The target is a DUF306 domain-containing protein from Weeksellaceae. The binding site spans one of its helices, a neighbouring strand rich in nonpolar side chains, and a polar loop.

Target sequence: MKKIVTLFSATILMSFVATSCSTSANTAKLKPKAEVSLSNQNWYLINDNDVVKGLYEKDVMLTIDEANSTVSGFAGCNNFNAAFTKVGGVTSFVNFSETKMACPNMQEEKAFLSMLKNVNRYEITGKELHLYKGNILLMKFKTI

Starting minibinder, 70 residues: MSLKELYRLYREIMRSILEANGAPVPESEDDNEETFEEYEKALSENFSPEMASIFTKEFREQIEEKKAQQ

Predicted starting complex, target first:
């Protein structure tokens, strides 16, 4: 004698995991994270995303070596070198020297170097180096 | 930072660029639009349009943004 037919409707409980991200800190505009380091990059000066050219279509550029506290590059006519320092979060380019070729564009080269002398801070955003004086953006560079 | 402070800081930067290049520096030391325009003109007369743009484009944009807040 076999007994018992019992029908149970099994309702599958769907667990709703309401993961609420309670963080609502609205940073008005986040810049992309740095994709490259400051050191040992060829940083090309840009204006409206175009690389700035000096004599003979040569790119205006610099390279920073943090380990040796140096910067070097091409300022539009002459090559230049300077010291690169970071003291107490303050970035500086000091002790400039350059080759002494006379060029039709010397004022533009001197202007580039004088802008570097105003720098006290930098940020890297993606593959771009942004040079500042305080909150004032002075120049943008890109690496390729 | 106030609009007057922005005018002063940009004037100091533009002055340093003109002096480093042996270019004439505007005589006004006022922290206002008229003096800023004199410096923009001095830069445009002494540098290529591309280099003048590099120096002043961001400064002009920041000034106009600050004016819009006032």
């Amino acid at each position: 004698m076999k007994k018992i037919v019992t029908l149970f409707s099994a309702t599958i409980l769907m667990s709703f995991v309401a993961t609420s991200c309670s963080t609502s800190a609205n940073t008005a505009k986040l810049k992309p994270k740095a994709e490259v380091s400051l050191s040992n990059q060829n940083w090309y000066l840009i204006n409206d995303n175009d690389v700035v050219k000096g004599l003979y279509e040569k790119d205006v550029m610099l390279t920073i070596d943090e380990a040796n506290s140096t910067v070097s590059g091409f300022a539009g006519c002459n090559n230049f070198n300077a010291a690169f320092t970071k003291v107490g979060g303050v970035t500086s380019f000091v002790n400039f020297s350059e080759t002494k070729m006379a060029c039709p564009n010397m004022q533009e080269e001197k202007a580039f170097l004088s802008m570097l002398k105003n720098v006290n801070r930098y940020e890297i955003t993606g593959k771009e180096l942004h040079l500042y004086k305080g909150n004032i953006l002075l120049m943008k560079f890109k690496t390729i | 930072m106030s609009l007057k402070e922005l005018y002063r800081l940009y004037r100091e930067i533009m002055r340093s660029i003109l002096e480093a290049n042996g270019a004439p520096v505007p005589e006004s030391e006022d922290d206002n639009e008229e003096t800023f325009e004199e410096y923009e003109k001095a830069l445009s007369e002494n540098f290529s349009p591309e280099m003048a743009s590099i120096f002043t484009k961001e400064f002009r944009e920041q000034i106009e943004e600050k004016k819009a807040q006032q």

Binder helices 1 and 3 lie against Ala111 and Met115 of the target helix and Ile136 to Leu138 of the strand. Helix 3 also reaches the target loop at Asn47 and Asp48. All structures and changes in binding here are computed, not measured. Each trial alters the template, meaning the best design so far.

## Trial 1: M51W

Problem: If the M51W variant were made, would it lose grip on the target?

Solution: No, its grip is predicted to tighten, and it becomes the template. In helix 3, binder Met51 touches target Glu108 and Ala111. Trp51 keeps Glu108 and reaches target Leu45, Val52 and Phe112. The broad ring probably fills a nonpolar recess, outweighing a lost hydrogen bond between binder Ser48 and target Glu108.

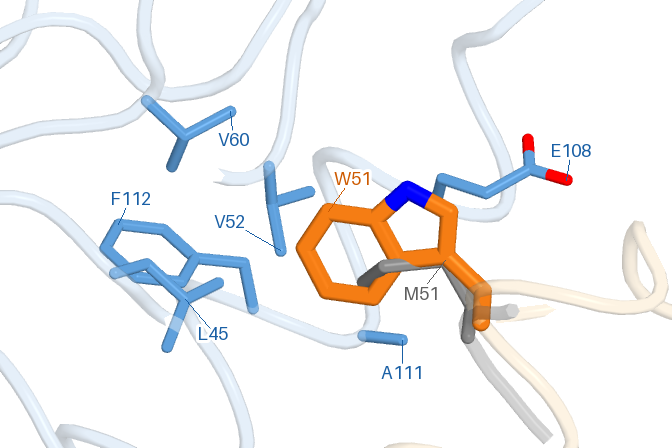
M51W, with the old side chain gray, the new one orange, and target residues including Leu45, Val52, Glu108 and Phe112 blue. In every panel, a dashed line is a polar contact in that particular model; some don't hold up in repeat predictions, and the text doesn't count them.

## Trial 2: K57R

Problem: Imagine a binder that differs from the template only by K57R. How would its affinity compare?

Solution: Predicted affinity is comparable, so the template stays. Lys57 in binder helix 3 forms a salt bridge with target Asp48, and arginine preserves both charge and bridge.

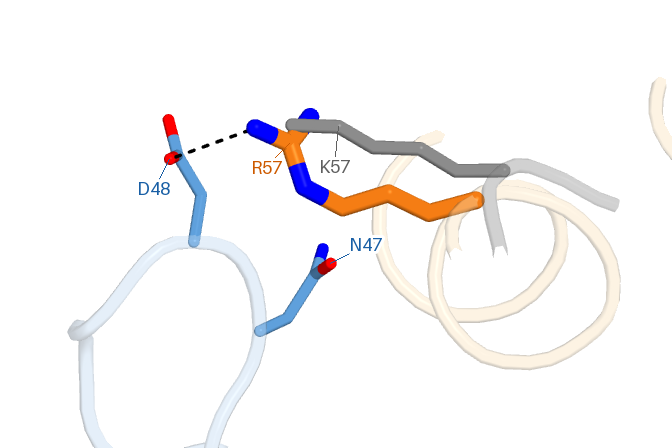
K57R beside target Asn47 and Asp48.

## Trial 3: F59H and Q62D

Problem: Explain whether F59H with Q62D gains or loses affinity.

Solution: Neither; modelled affinity is conserved, and the pair is set aside. In helix 3, binder Phe59 rests against target Ile136 and Leu138, whereas His59 hydrogen-bonds to the backbone of target Leu137, perhaps offsetting the lost packing. Binder position 62 makes no lasting contact in either form.

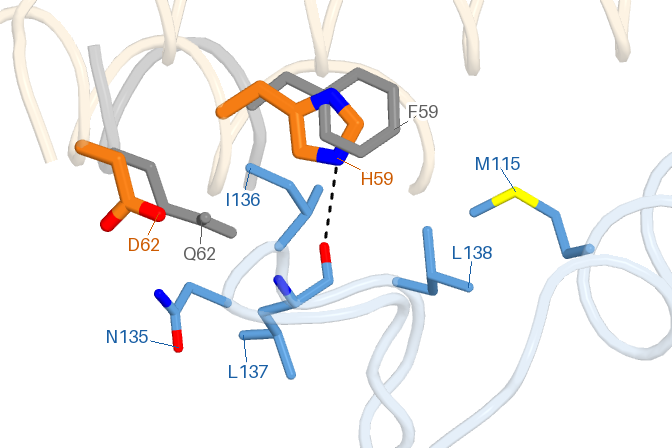
F59H and Q62D near target Ile136, Leu137 and Leu138.

## Trial 4: A20D and S53Q

Problem: Is A20D with S53Q worth making?

Solution: Not for binding; no change is expected, and the template stands. Binder Ala20 in helix 1 grazes target Lys110 and Ser114, and Asp20 hydrogen-bonds to that serine. Binder position 53 in helix 3 loses its faint contact with target Asn47, and binder Asn21 loses its bond to the backbone of target Gln107. Gains and losses may cancel.

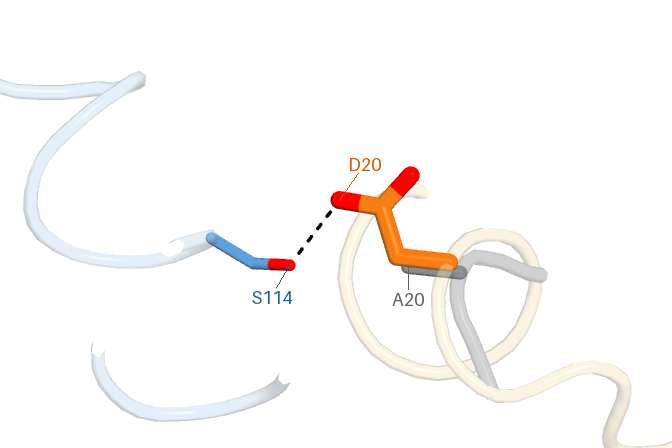
A20D beside target Ser114.

## Trial 5: A20W and F59Q

Problem: Does a variant with A20W and F59Q bind less well than the template?

Solution: Yes, far less well by prediction, and it is dropped. It cannot be placed reliably on the target, so its contacts are unknown. Tryptophan may crowd the target helix near Ser114, and glutamine may forfeit the phenyl ring's packing with target Ile136 and Leu138. Neither can be blamed alone.

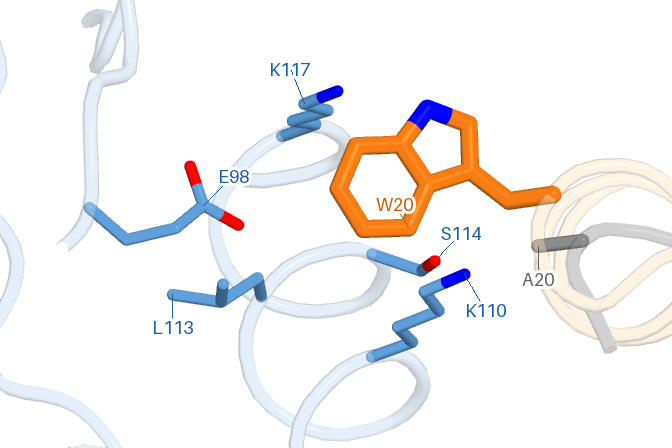
A20W among target Lys110, Leu113, Ser114 and Lys117.

## Trial 6: K57L and Q62I

Problem: If we introduce K57L and Q62I, should we expect improvement?

Solution: No, expect a steep decline; the template is retained. Leucine cannot keep binder Lys57's salt bridge to target Asp48, and isoleucine replaces a glutamine with no stable target partner. Both make helix 3 greasier, but without a trustworthy model of the complex the cause remains open.

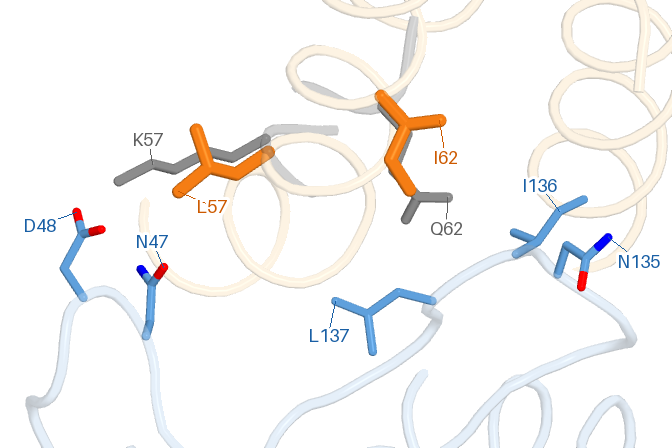
K57L and Q62I laid onto the earlier design's pose, near target Asp48, Ile136 and Leu137.

## Trial 7: E58N

Problem: Would the E58N variant lose grip on the target?

Solution: No, its predicted grip stays the same, as does the template. In binder helix 3, Glu58 and Asn58 both lean on target Leu137, which suggests that the negative charge contributes little.

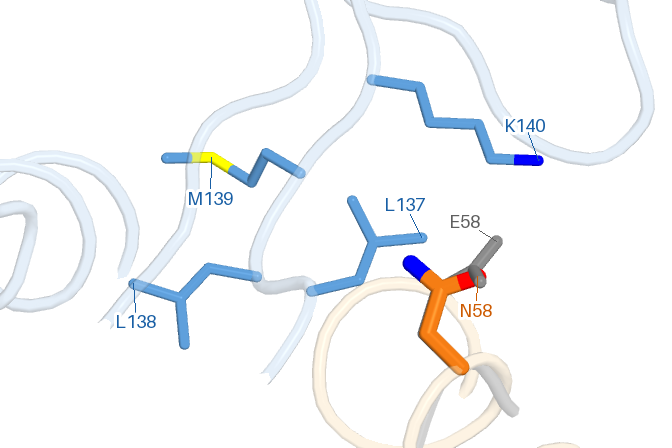
E58N beside target Leu137 to Lys140.

## Trial 8: K57N

Problem: Imagine the template with only K57N changed. How would its affinity compare?

Solution: Computed affinity is roughly unchanged, and Lys57 stays. Binder Asn57 gives up the salt bridge to target Asp48 and only brushes target Asn47, which gains a hydrogen bond from binder Ser53. The bridge appears dispensable, so its loss alone is unlikely to explain trial 6.

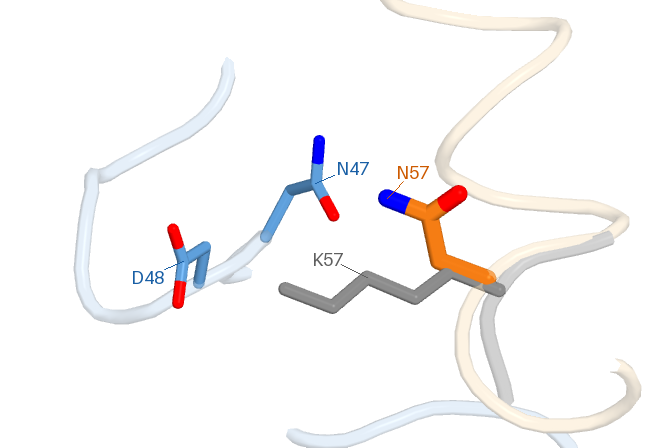
K57N near target Asn47 and Asp48.

## Trial 9: I17V

Problem: Explain whether I17V gains or loses affinity.

Solution: Neither; predicted affinity is conserved, and the template stands. In binder helix 1, valine is one carbon smaller than Ile17 but still meets target Ala111 and Met115. Either branched side chain seems sufficient for this patch.

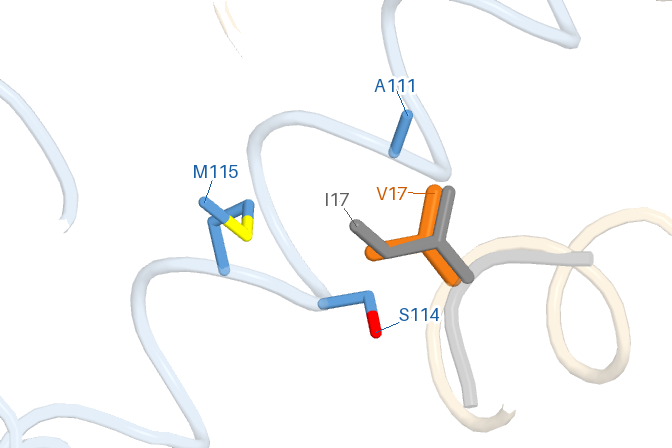
I17V facing target Ala111, Ser114 and Met115.

## Trial 10: F47Y and W51R

Problem: Are F47Y and W51R worth making together?

Solution: Probably not; binding is predicted to fall sharply, and both are discarded. No dependable bound arrangement emerges. Binder Phe47, in the loop before helix 3, lies against target Gln107, Glu108 and Ala111, and tyrosine adds a hydroxyl there. Arginine puts a charge where binder Trp51 meets target Leu45, Val52 and Phe112. That mismatch is a plausible cause, though it is not tested alone.

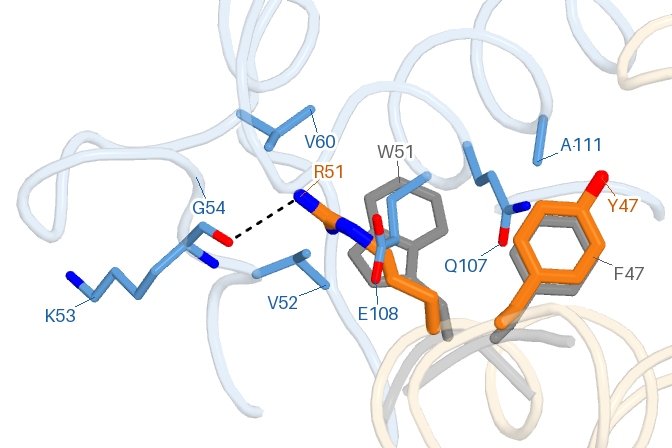
W51R and F47Y near target Val52, Val60, Gln107, Glu108 and Ala111.

## Trial 11: N21L

Problem: Does the N21L variant bind less well than the template?

Solution: No, just as well in the prediction, and the template is unchanged. Binder Asn21 in helix 1 touches target Gln107 and Lys110 and hydrogen-bonds to the Gln107 backbone. Leucine exchanges that bond for contact with target Ala111, apparently an even trade.

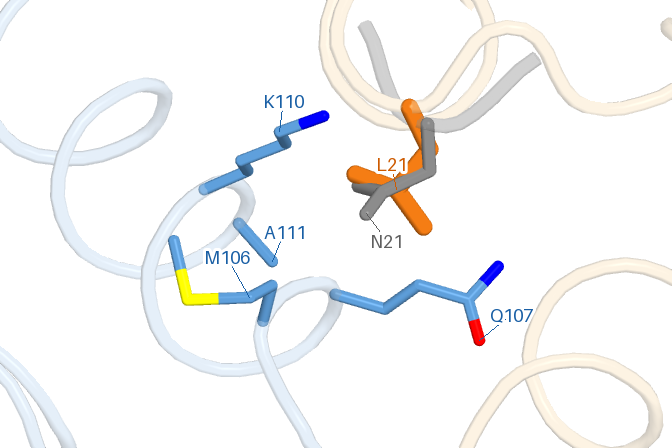
N21L beside target Gln107, Lys110 and Ala111.

## Trial 12: E58I

Problem: If we introduce E58I, should the binder improve?

Solution: Yes, improvement is expected, and E58I joins M51W in the template. Binder Glu58 touches target Leu137, while Ile58 also reaches target Met139. A nonpolar side chain probably suits this pair better than glutamate or asparagine does. Elsewhere, binder Tyr10 gains a hydrogen bond to the backbone of target Leu137, while binder Ile13 and Phe59 lose contact with target Ile136.

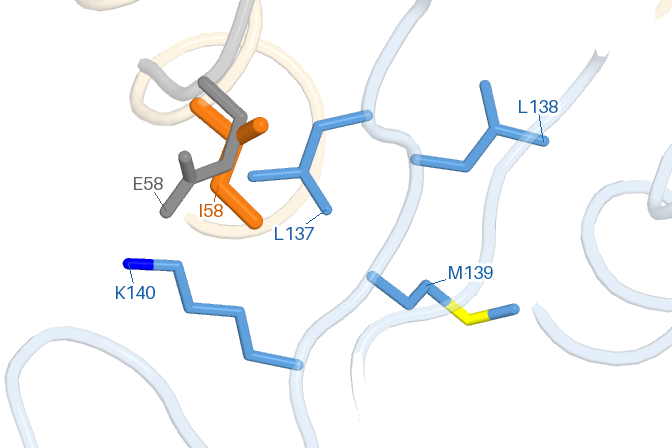
E58I against target Leu137 to Lys140.

## Trial 13: I17V

Problem: With Ile58 now in the binder, would I17V loosen its grip?

Solution: No, the modelled grip holds steady, and the template stays. Valine again covers target Ala111 and Met115. Binder Ser16 gains a hydrogen bond to target Asn118 and binder Trp51 loses touch with target Val60, with no evident net effect.

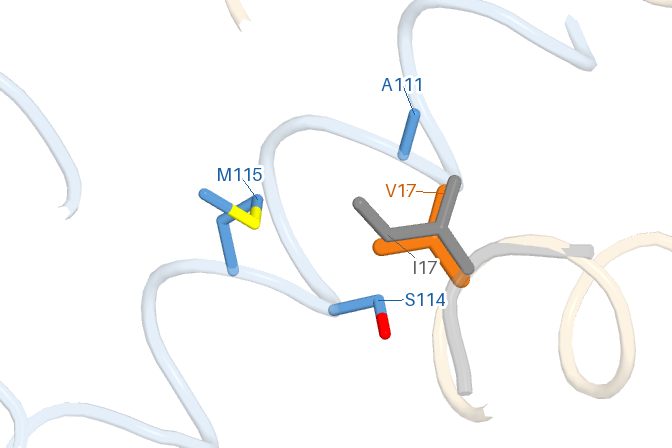
I17V beside target Ala111, Ser114 and Met115.

## Trial 14: I58F

Problem: Imagine the template carrying I58F. How would its affinity compare?

Solution: Predicted affinity is lower, so Ile58 remains. Binder Phe58 keeps target Leu137 and Met139 and adds Leu138 and Lys140. However, hydrogen bonds from binder Tyr10 to target Leu137 and from binder Ser53 to target Asn47 disappear. The ring may shift the binder as it makes room, so touching more residues need not help.

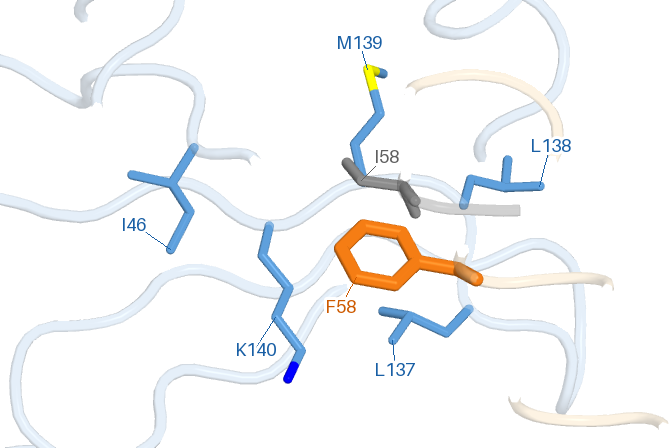
I58F near target Ile46 and Leu137 to Lys140.

## Trial 15: I17V and F47L

Problem: Explain whether I17V with F47L gains or loses affinity.

Solution: It gains predicted affinity, and both enter the template. Binder Val17 retains target Ala111 and Met115, while binder Leu47 meets target Gln107, Glu108 and Ala111 just as phenylalanine does. Since I17V alone is neutral on this template, the gain points to F47L, alone or in combination. Leucine may fit the helix more snugly, but its unchanged partners do not explain the result.

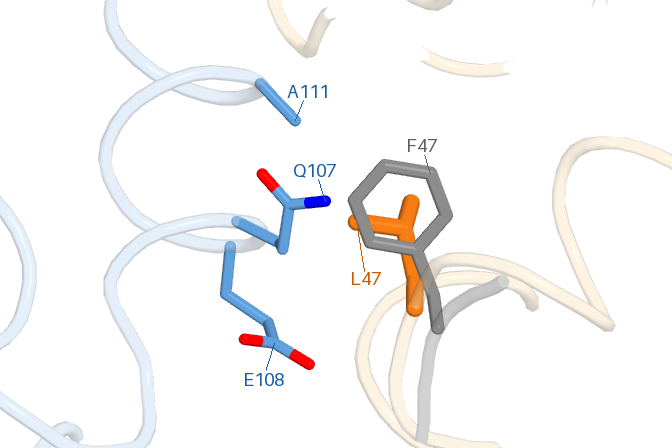
F47L against target Gln107, Glu108 and Ala111.

## Trial 16: L6Y

Problem: Is L6Y worth making?

Solution: Not for binding; no change is expected, and Leu6 stays. Either side chain in binder helix 1 touches target Ile136. The backbone of target Leu137 swaps a hydrogen bond with binder Tyr10 for one with binder Gln62, so contacts seem merely redistributed.

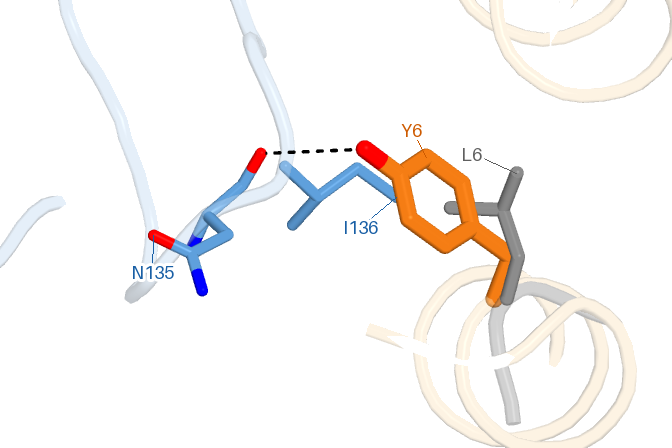
L6Y beside target Asn135 and Ile136.

## Trial 17: Y10V and N21I

Problem: Does a variant with Y10V and N21I bind less well than the template?

Solution: No, it is predicted to bind better, and both are kept. Binder Val10 only skims target Ile136 and loses tyrosine's bond to the backbone of target Leu137, which binder Gln62 takes up. Binder Ile21 gives up asparagine's hydrogen bond but extends its packing from target Gln107 to Lys110 and Ala111. That may help, yet leucine makes the same contacts without benefit in trial 11, and neither substitution is tested alone.

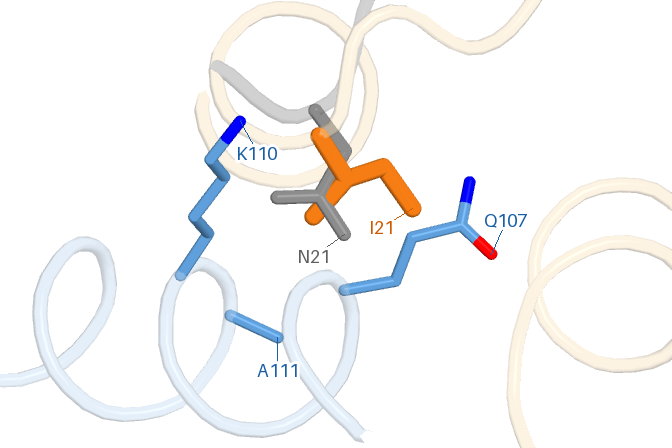
N21I against target Gln107, Lys110 and Ala111.

## What the target wants

The best design comes from trial 17. It carries Y10V, I17V, N21I, F47L, M51W and E58I, and is predicted to bind far better than the start.

Final sequence: MSLKELYRLVREIMRSVLEAIGAPVPESEDDNEETFEEYEKALSENLSPEWASIFTKIFREQIEEKKAQQ

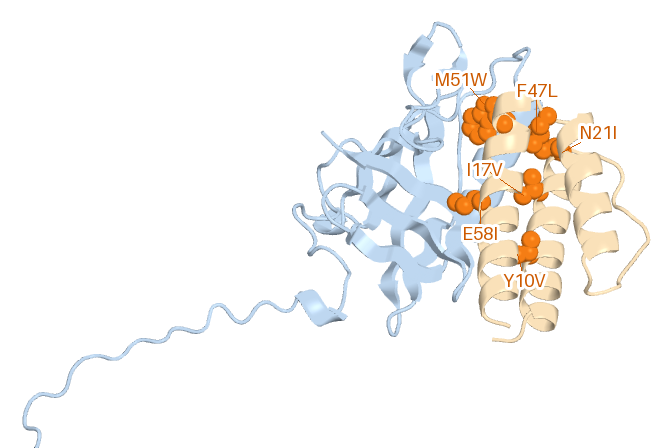
The final complex, with the target pale blue, the binder pale orange and side chains that differ from the start as orange spheres.

The predictions favor a largely nonpolar face with well-matched side chain sizes. The clearest preferences are tryptophan at binder position 51, against target Leu45, Val52, Val60 and Phe112, and isoleucine at 58, against target Leu137 and Met139. Around target Ala111, they favor binder Leu47, accept valine or isoleucine at 17, and support Ile21 when paired with Val10. Binder Ile13, Phe55 and Phe59 complete the packing on the target helix and strand, though the first two are never varied.

Polar positions at the edge look more forgiving: binder position 57 accepts lysine, arginine or asparagine. The predictions disfavor phenylalanine in place of Ile58, and weigh heavily against the pairs A20W with F59Q, K57L with Q62I, and F47Y with W51R.